Interviewer: We start with a 69-residue minibinder against the S4 domain-containing protein YaaA from Paenibacillus.

The starting design: SELARRREDRRLRREIDRLLVELRRLAEAGSRESGEEFRAFVAQYRRSNNYRQLLKIVRALIRMFRRAQ

The target: MSSVNPPEDNRKDEQALKPISIQTEYIKLDQFLKLADCVSTGGMAKALLQEGQVRVNGEPEERRGRKLYPGDTVEVEDNGSFEVTAGA

Folding the sequences together gives this model.
């Protein structure tokens, strides 16, 4: 784990990206929010998306079916920031 | 500090509890799926201590249920 190896700008806020590996070409945003343990159901994911709580690559996203590929980032207000990564 | 954190957590839990009364009423008036979402939220609330996120989720569910009626 490299959690003790801070970024070059040494920003120590709680918004460090957490990598989330996927084994497929892409993952839909609502499934990603469940995989990242932000919500427990698709309905909760839909609700948060409709409230503007989620950004993909810095832009607000409301579509639960938005495709996410390795390298994409997801920010969830009051929860965390995540990076989609490719599995081995 | 721990005292400030405990006070904030208590305030957040009270607000969530208040909103749960409303969420339940909306779920009972709505679809079977709304009932399942209500129970799922309660289950998540029992095992999570991220009360700020839970508050956002319960508020979002209430708005969603109101639109569906």
């Amino acid at each position: 784990m490299s959690s003790v190896n801070p970024p070059e700008d040494n920003r120590k806020d709680e918004q460090a990206l957490k990598p989330i590996s996927i084994q497929t070409e892409y993952i839909k945003l609502d499934q990603f929010l469940k995989l990242a343990d932000c919500v427990s159901t698709g309905g909760m994911a839909k609700a948060l998306l409709q409230e503007g709580q989620v950004r993909v690559n810095g832009e607000p996203e409301e579509r639960r079916g938005r495709k996410l590929y390795p390298g994409d980032t997801v920010e969830v207000e009051d929860n965390g920031s995540f990076e989609v990564t490719a599995g081995a | 500090s721990e005292l400030a954190r405990r006070r904030e957590d208590r305030r957040l839990r009270r607000e969530i509890d208040r909103l749960l009364v409303e969420l339940r009423r909306l779920a009972e008036a709505g679809s079977r799926e709304s009932g399942e979402e209500f129970r799922a939220f309660v289950a998540q609330y029992r095992r999570s201590n991220n009360y700020r996120q839970l508050l956002k989720i319960v508020r979002a569910l209430i708005r969603m249920f109101r639109r569906a009626q």

How does the binder sit?

Designer: Its third helix lies along the target helix carrying M44, A47 and E51, and reaches the acidic target residues E77 and D78. Its second helix meets the target loop at S40 and T41. All structures and binding effects here are computed, with nothing measured experimentally.

Interviewer: Binder R67 hydrogen-bonds to target Q50. What does R67Y do?

Designer: It is predicted to impair binding. Tyrosine finds no stable partner, so the lost hydrogen bond is the likely cost.

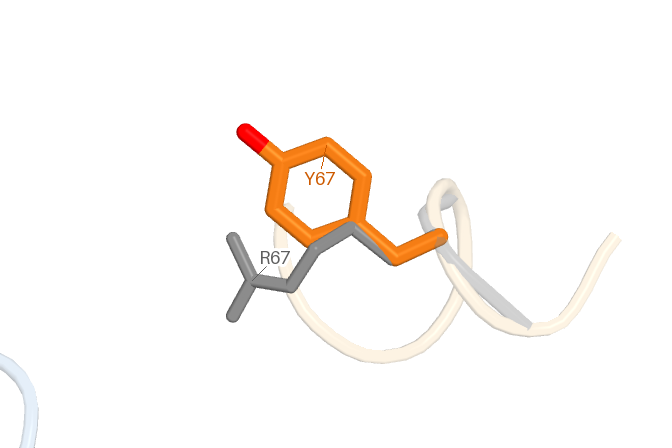
R67Y, with the old binder overlaid on the new pose and no target residue near enough to draw; close-ups show old side chains gray, new ones orange and target residues blue. In every panel, a dashed line is a polar contact in that particular model; the text follows the consensus of the predictions, so the two can differ.

Interviewer: Binder E37, in the second helix, hydrogen-bonds to target T41 and rests against T41 and G43. What about E37R?

Designer: The modelled interaction gets much weaker. The binder cannot be placed reliably, so I can only suggest that a long, positive side chain suits this spot poorly.

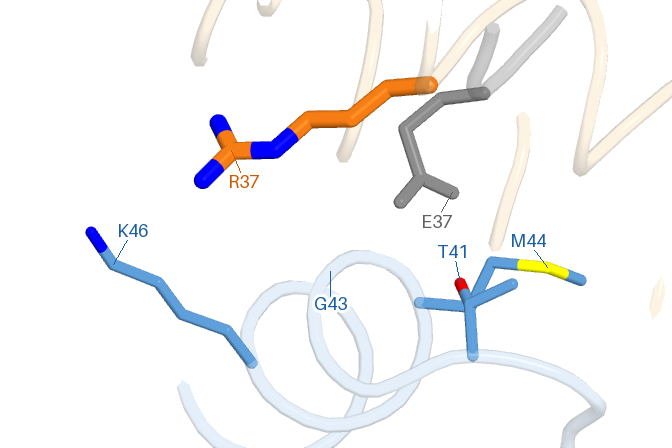
E37R beside target T41, G43, M44 and K46.

Interviewer: On the same helix, A40 only grazes target S40, T41 and M44. How does A40L fare?

Designer: It is expected to hurt badly. Leucine meets target T41, but binder L61 loses contact with target M44. The extra bulk may prop the surfaces apart.

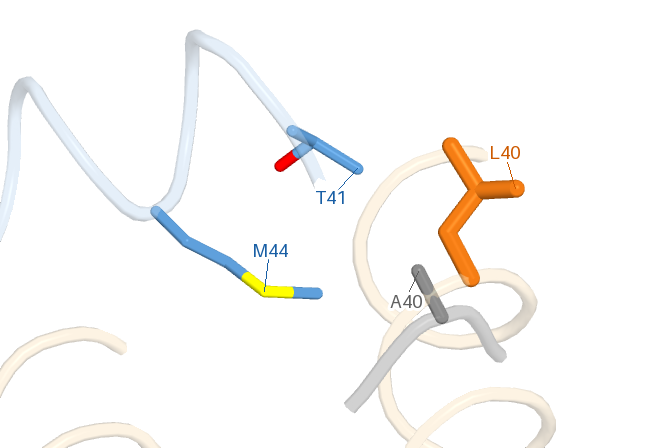
A40L with target T41 and M44.

Interviewer: N50, in a binder loop, hydrogen-bonds to the backbone of target D78. And N50H?

Designer: Predicted binding is about the same, so asparagine stays. Histidine leans on target N79, perhaps offsetting the loss of that bond and of binder L61's contact with target M44.

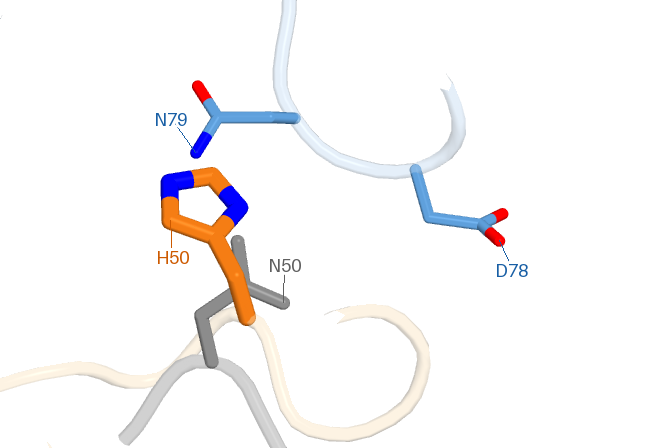
N50H near target D78 and N79.

Interviewer: I57, in the binder's third helix, sits against target M44 and L48. What happens with I57L?

Designer: This design is predicted to bind more tightly and becomes the current lead. Leucine touches the same residues, while binder K56 loses its hydrogen bond to target Q53. The contacts don't explain the gain, though leucine's shape and greater helix preference may contribute.

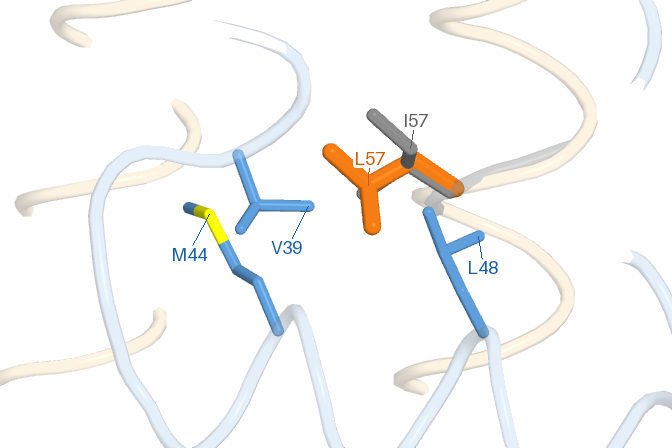
I57L with target V39, M44 and L48, the old binder overlaid on the new pose.

Interviewer: A turn further along, binder A60 lies against target A47 and E51. What does A60H give?

Designer: A far poorer predicted binder, with no dependable placement. The helices probably approach too closely here to admit a ring.

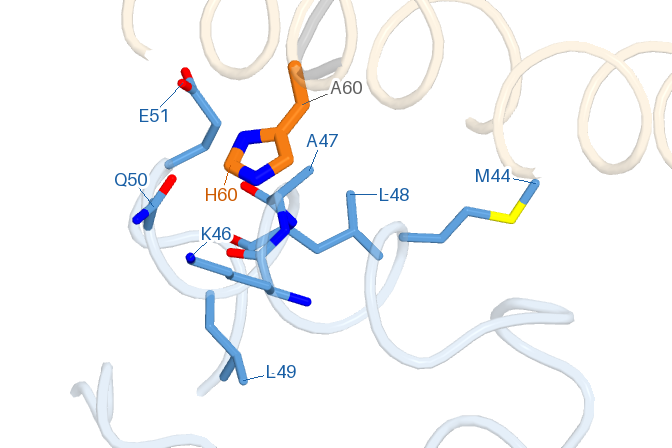
A60H overlaid on the earlier design's pose, facing target residues including A47 and E51.

Interviewer: In the current lead, Q44 hydrogen-bonds to target S40 and to the backbone of C38 and S40. How about Q44M?

Designer: The modelled interaction is essentially unchanged, and glutamine is kept. Methionine settles against target V39, so nonpolar contact may compensate for the missing bonds.

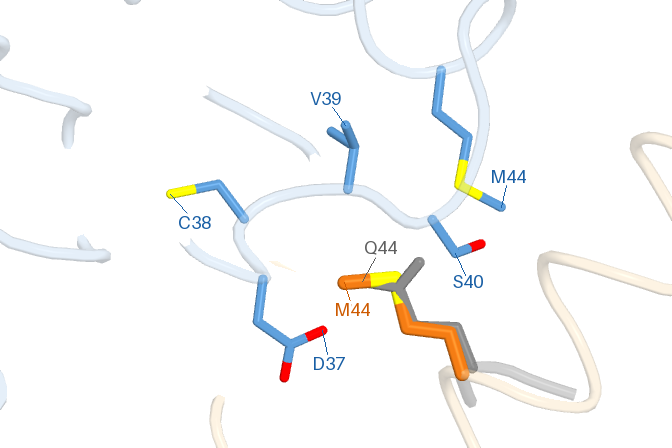
Q44M beside target D37, C38, V39, S40 and M44.

Interviewer: Binder M64, in the third helix, covers target K46 and A47. What follows from M64T?

Designer: That substitution is predicted to impair binding severely. Threonine only brushes target A47 and Q50, and binder R67 loses its bond to Q50. A short, branched side chain apparently lacks the necessary reach.

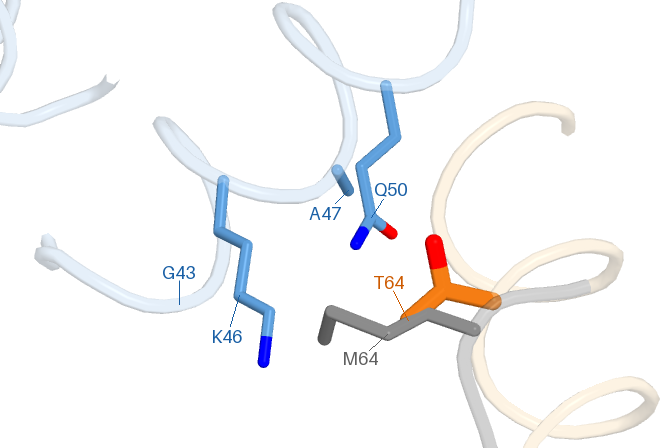
M64T with target G43, K46, A47 and Q50.

Interviewer: Binder K56 touches target Q53 and forms salt bridges with target E77 and D78. What about K56Q?

Designer: The design is predicted to bind more weakly. Glutamine hydrogen-bonds to target D78, but a neutral group probably cannot replace the charge pairing at this acidic loop.

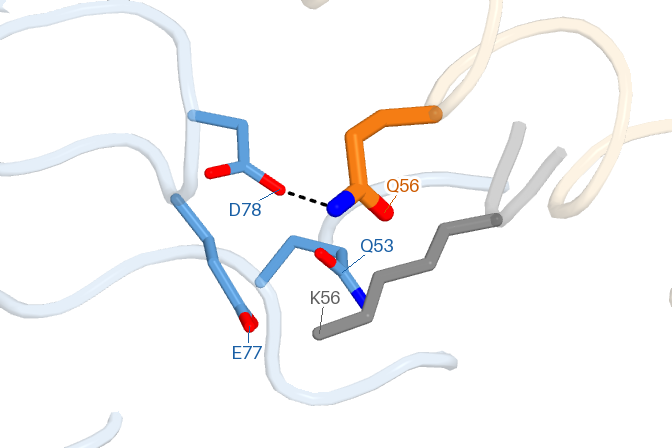
K56Q facing target Q53, E77 and D78.

Interviewer: In the current lead, E37 keeps its original contacts and also hydrogen-bonds to the backbone of target G43. What does E37K do?

Designer: It is expected to hurt greatly, and the binder's position becomes uncertain. Like arginine, lysine reverses the charge and cannot accept hydrogen bonds through its side chain, which may explain both results.

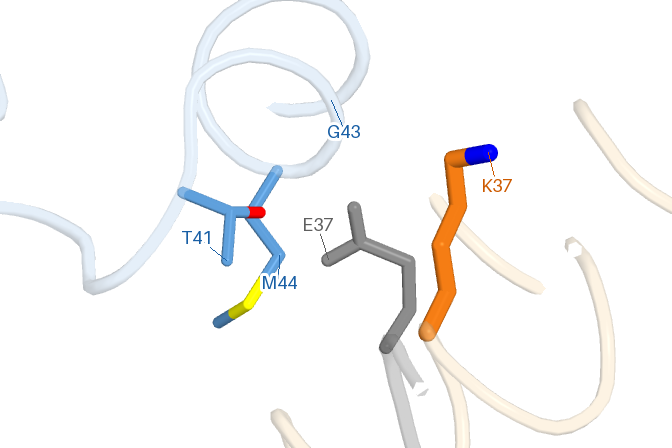
E37K near target T41, G43 and M44.

Interviewer: Binder L61 nestles against target M44 and A47. How does L61F compare?

Designer: The modelled interaction gets weaker. The ring adds target G43, and binder Q44, Q53 and K56 gain contacts, but binder E37 no longer sits snugly against target T41 and G43. Phenylalanine may crowd that glutamate, outweighing the additions.

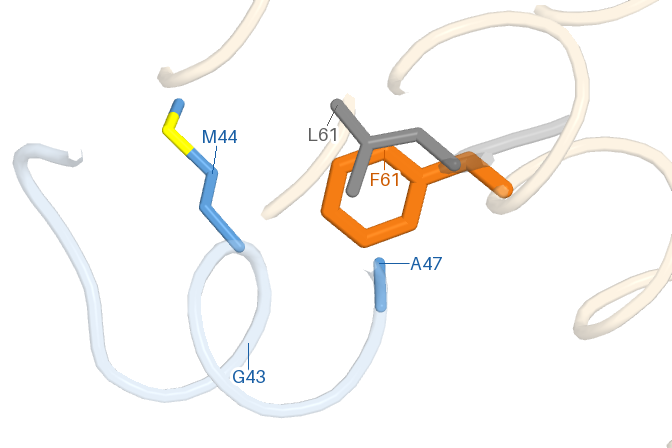
L61F against target G43, M44 and A47.

Interviewer: Back at binder R67, with its hydrogen bond to target Q50, what about R67H?

Designer: It makes a poorer predicted binder. Histidine holds no lasting contact, and binder Q44 loses its bonds to target S40. Both rings tried here seem to lack arginine's flexible reach.

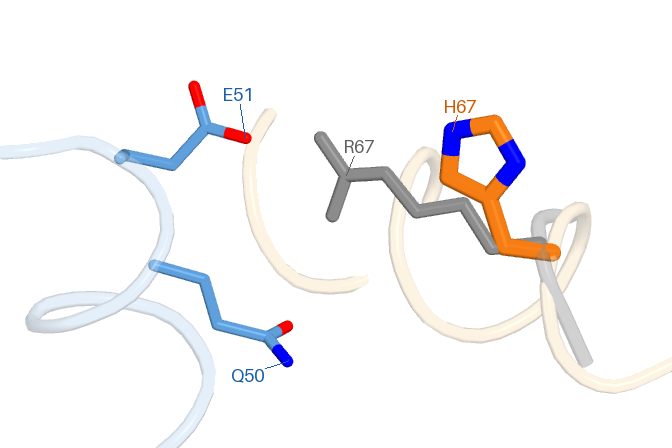
R67H with target Q50 and E51.

Interviewer: And E37S, at the binder glutamate bonded to target T41 and G43?

Designer: This design is predicted to bind much more weakly. Serine scarcely reaches target T41, G43 and M44, and binder Q44's bonds to target S40 disappear. Since a neutral replacement also suffers, the site probably depends on glutamate's length and hydrogen-bond-accepting carboxylate.

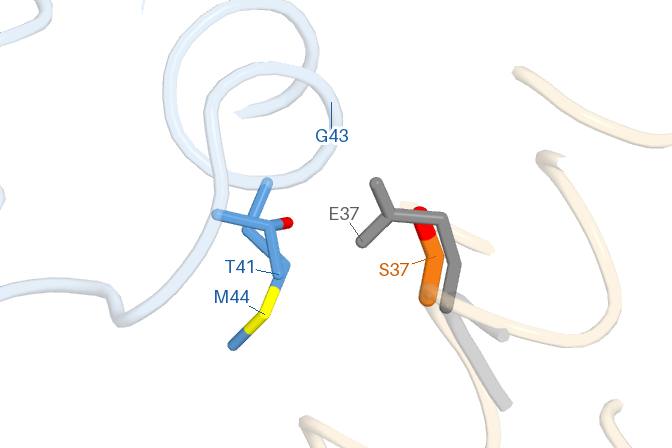
E37S beside target T41, G43 and M44.

Interviewer: Binder N50 still bonds to the backbone of target D78. What does N50E bring?

Designer: It is predicted to impair binding sharply. Glutamate has no consistent partner. Binder Q53 picks up a bond to that backbone, but binder E37 loses its close fit against target T41, and binder R47 loses a salt bridge to target D37. Since histidine is tolerated, repulsion from the acidic loop is plausible.

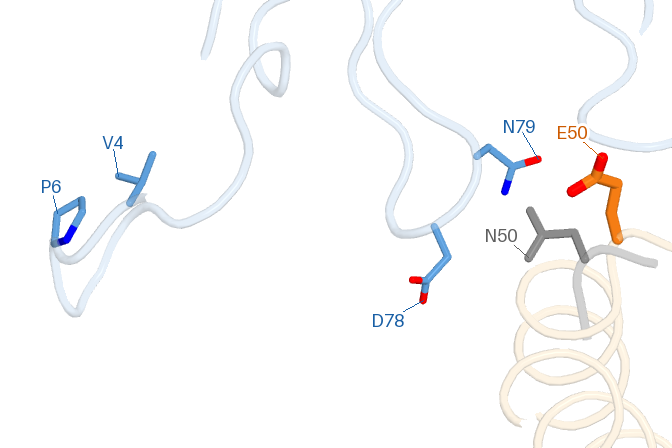
N50E with target V4, P6, D78 and N79.

Interviewer: What about A60D, where the binder's alanine meets target A47 and E51?

Designer: The modelled interaction becomes far weaker, and no reliable arrangement emerges. As with histidine, space is probably short, and aspartate may also repel target E51.

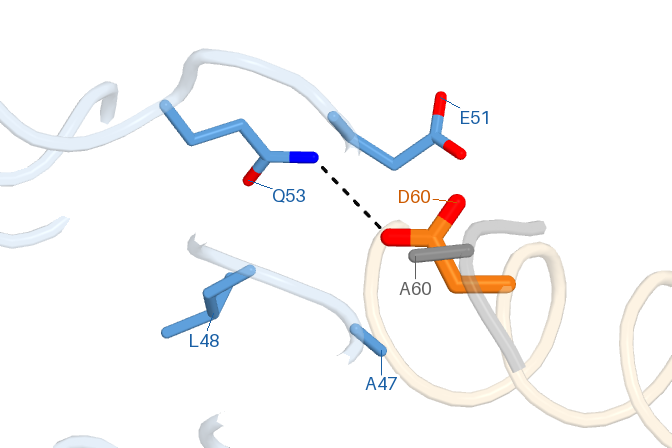
A60D near target A47, L48, E51 and Q53.

Interviewer: Binder R63 lies along target E51 and forms a salt bridge with it. How does R63P fare?

Designer: It is expected to hurt a great deal. Proline hardly contacts target E51, and binder E37 loses its packing against target G43. Proline both removes the charge and tends to distort helices, and either could be responsible.

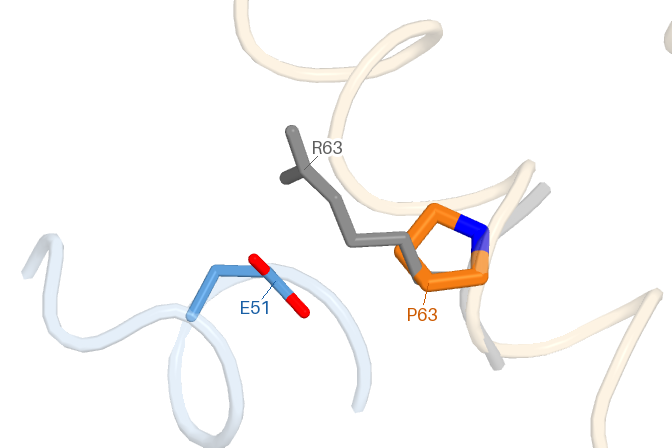
R63P opposite target E51.

Interviewer: The binder's own Q53 hydrogen-bonds to the backbone of target C38 and touches target D78 and N79. What does Q53F do?

Designer: It is predicted to improve binding, and this design becomes the current lead. The ring contacts target C38, L48, V76, D78 and N79. Binder Q44 loses a bond to target S40, and binder K56 loses its packing against target Q53 and its salt bridge with target E77. Filling a partly hydrophobic pocket probably outweighs those losses.

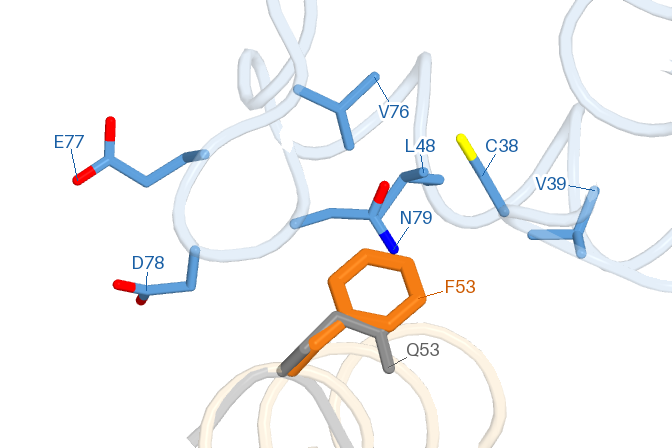
Q53F among target C38, V39, L48, V76, E77, D78 and N79.

Interviewer: Which design comes out best overall?

Designer: The one carrying I57L and Q53F, a far better predicted binder than the start, with a confidently modelled interface.

Its sequence: SELARRREDRRLRREIDRLLVELRRLAEAGSRESGEEFRAFVAQYRRSNNYRFLLKLVRALIRMFRRAQ

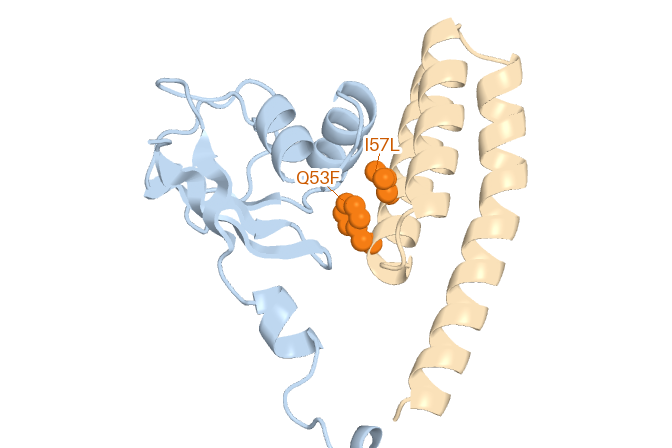
The final complex, with the target pale blue, the binder pale orange and the I57L and Q53F side chains as orange spheres.

Interviewer: So what does this target want from a binder?

Designer: The predictions favor a nonpolar face on the binder's third helix. F53 reaches toward target L48 and V76, while L57 meets target V39 and M44. L61 covers target M44 and A47, the long M64 spans target K46 and A47, and position 60 stays as small as alanine.

Around that face, they favor well-matched polar groups: binder E37 at target T41, K56 at target D78, R63 at target E51 and R67 at target Q50. Binder position 44 tolerates glutamine or methionine, and position 50 asparagine or histidine.

On the binder, they argue against extra bulk at 40, 60 or 61, negative charge at 50 or 60, and a positive or short side chain at 37. They also disfavor neutralizing 56, shortening 64, putting proline at 63 or placing a ring at 67.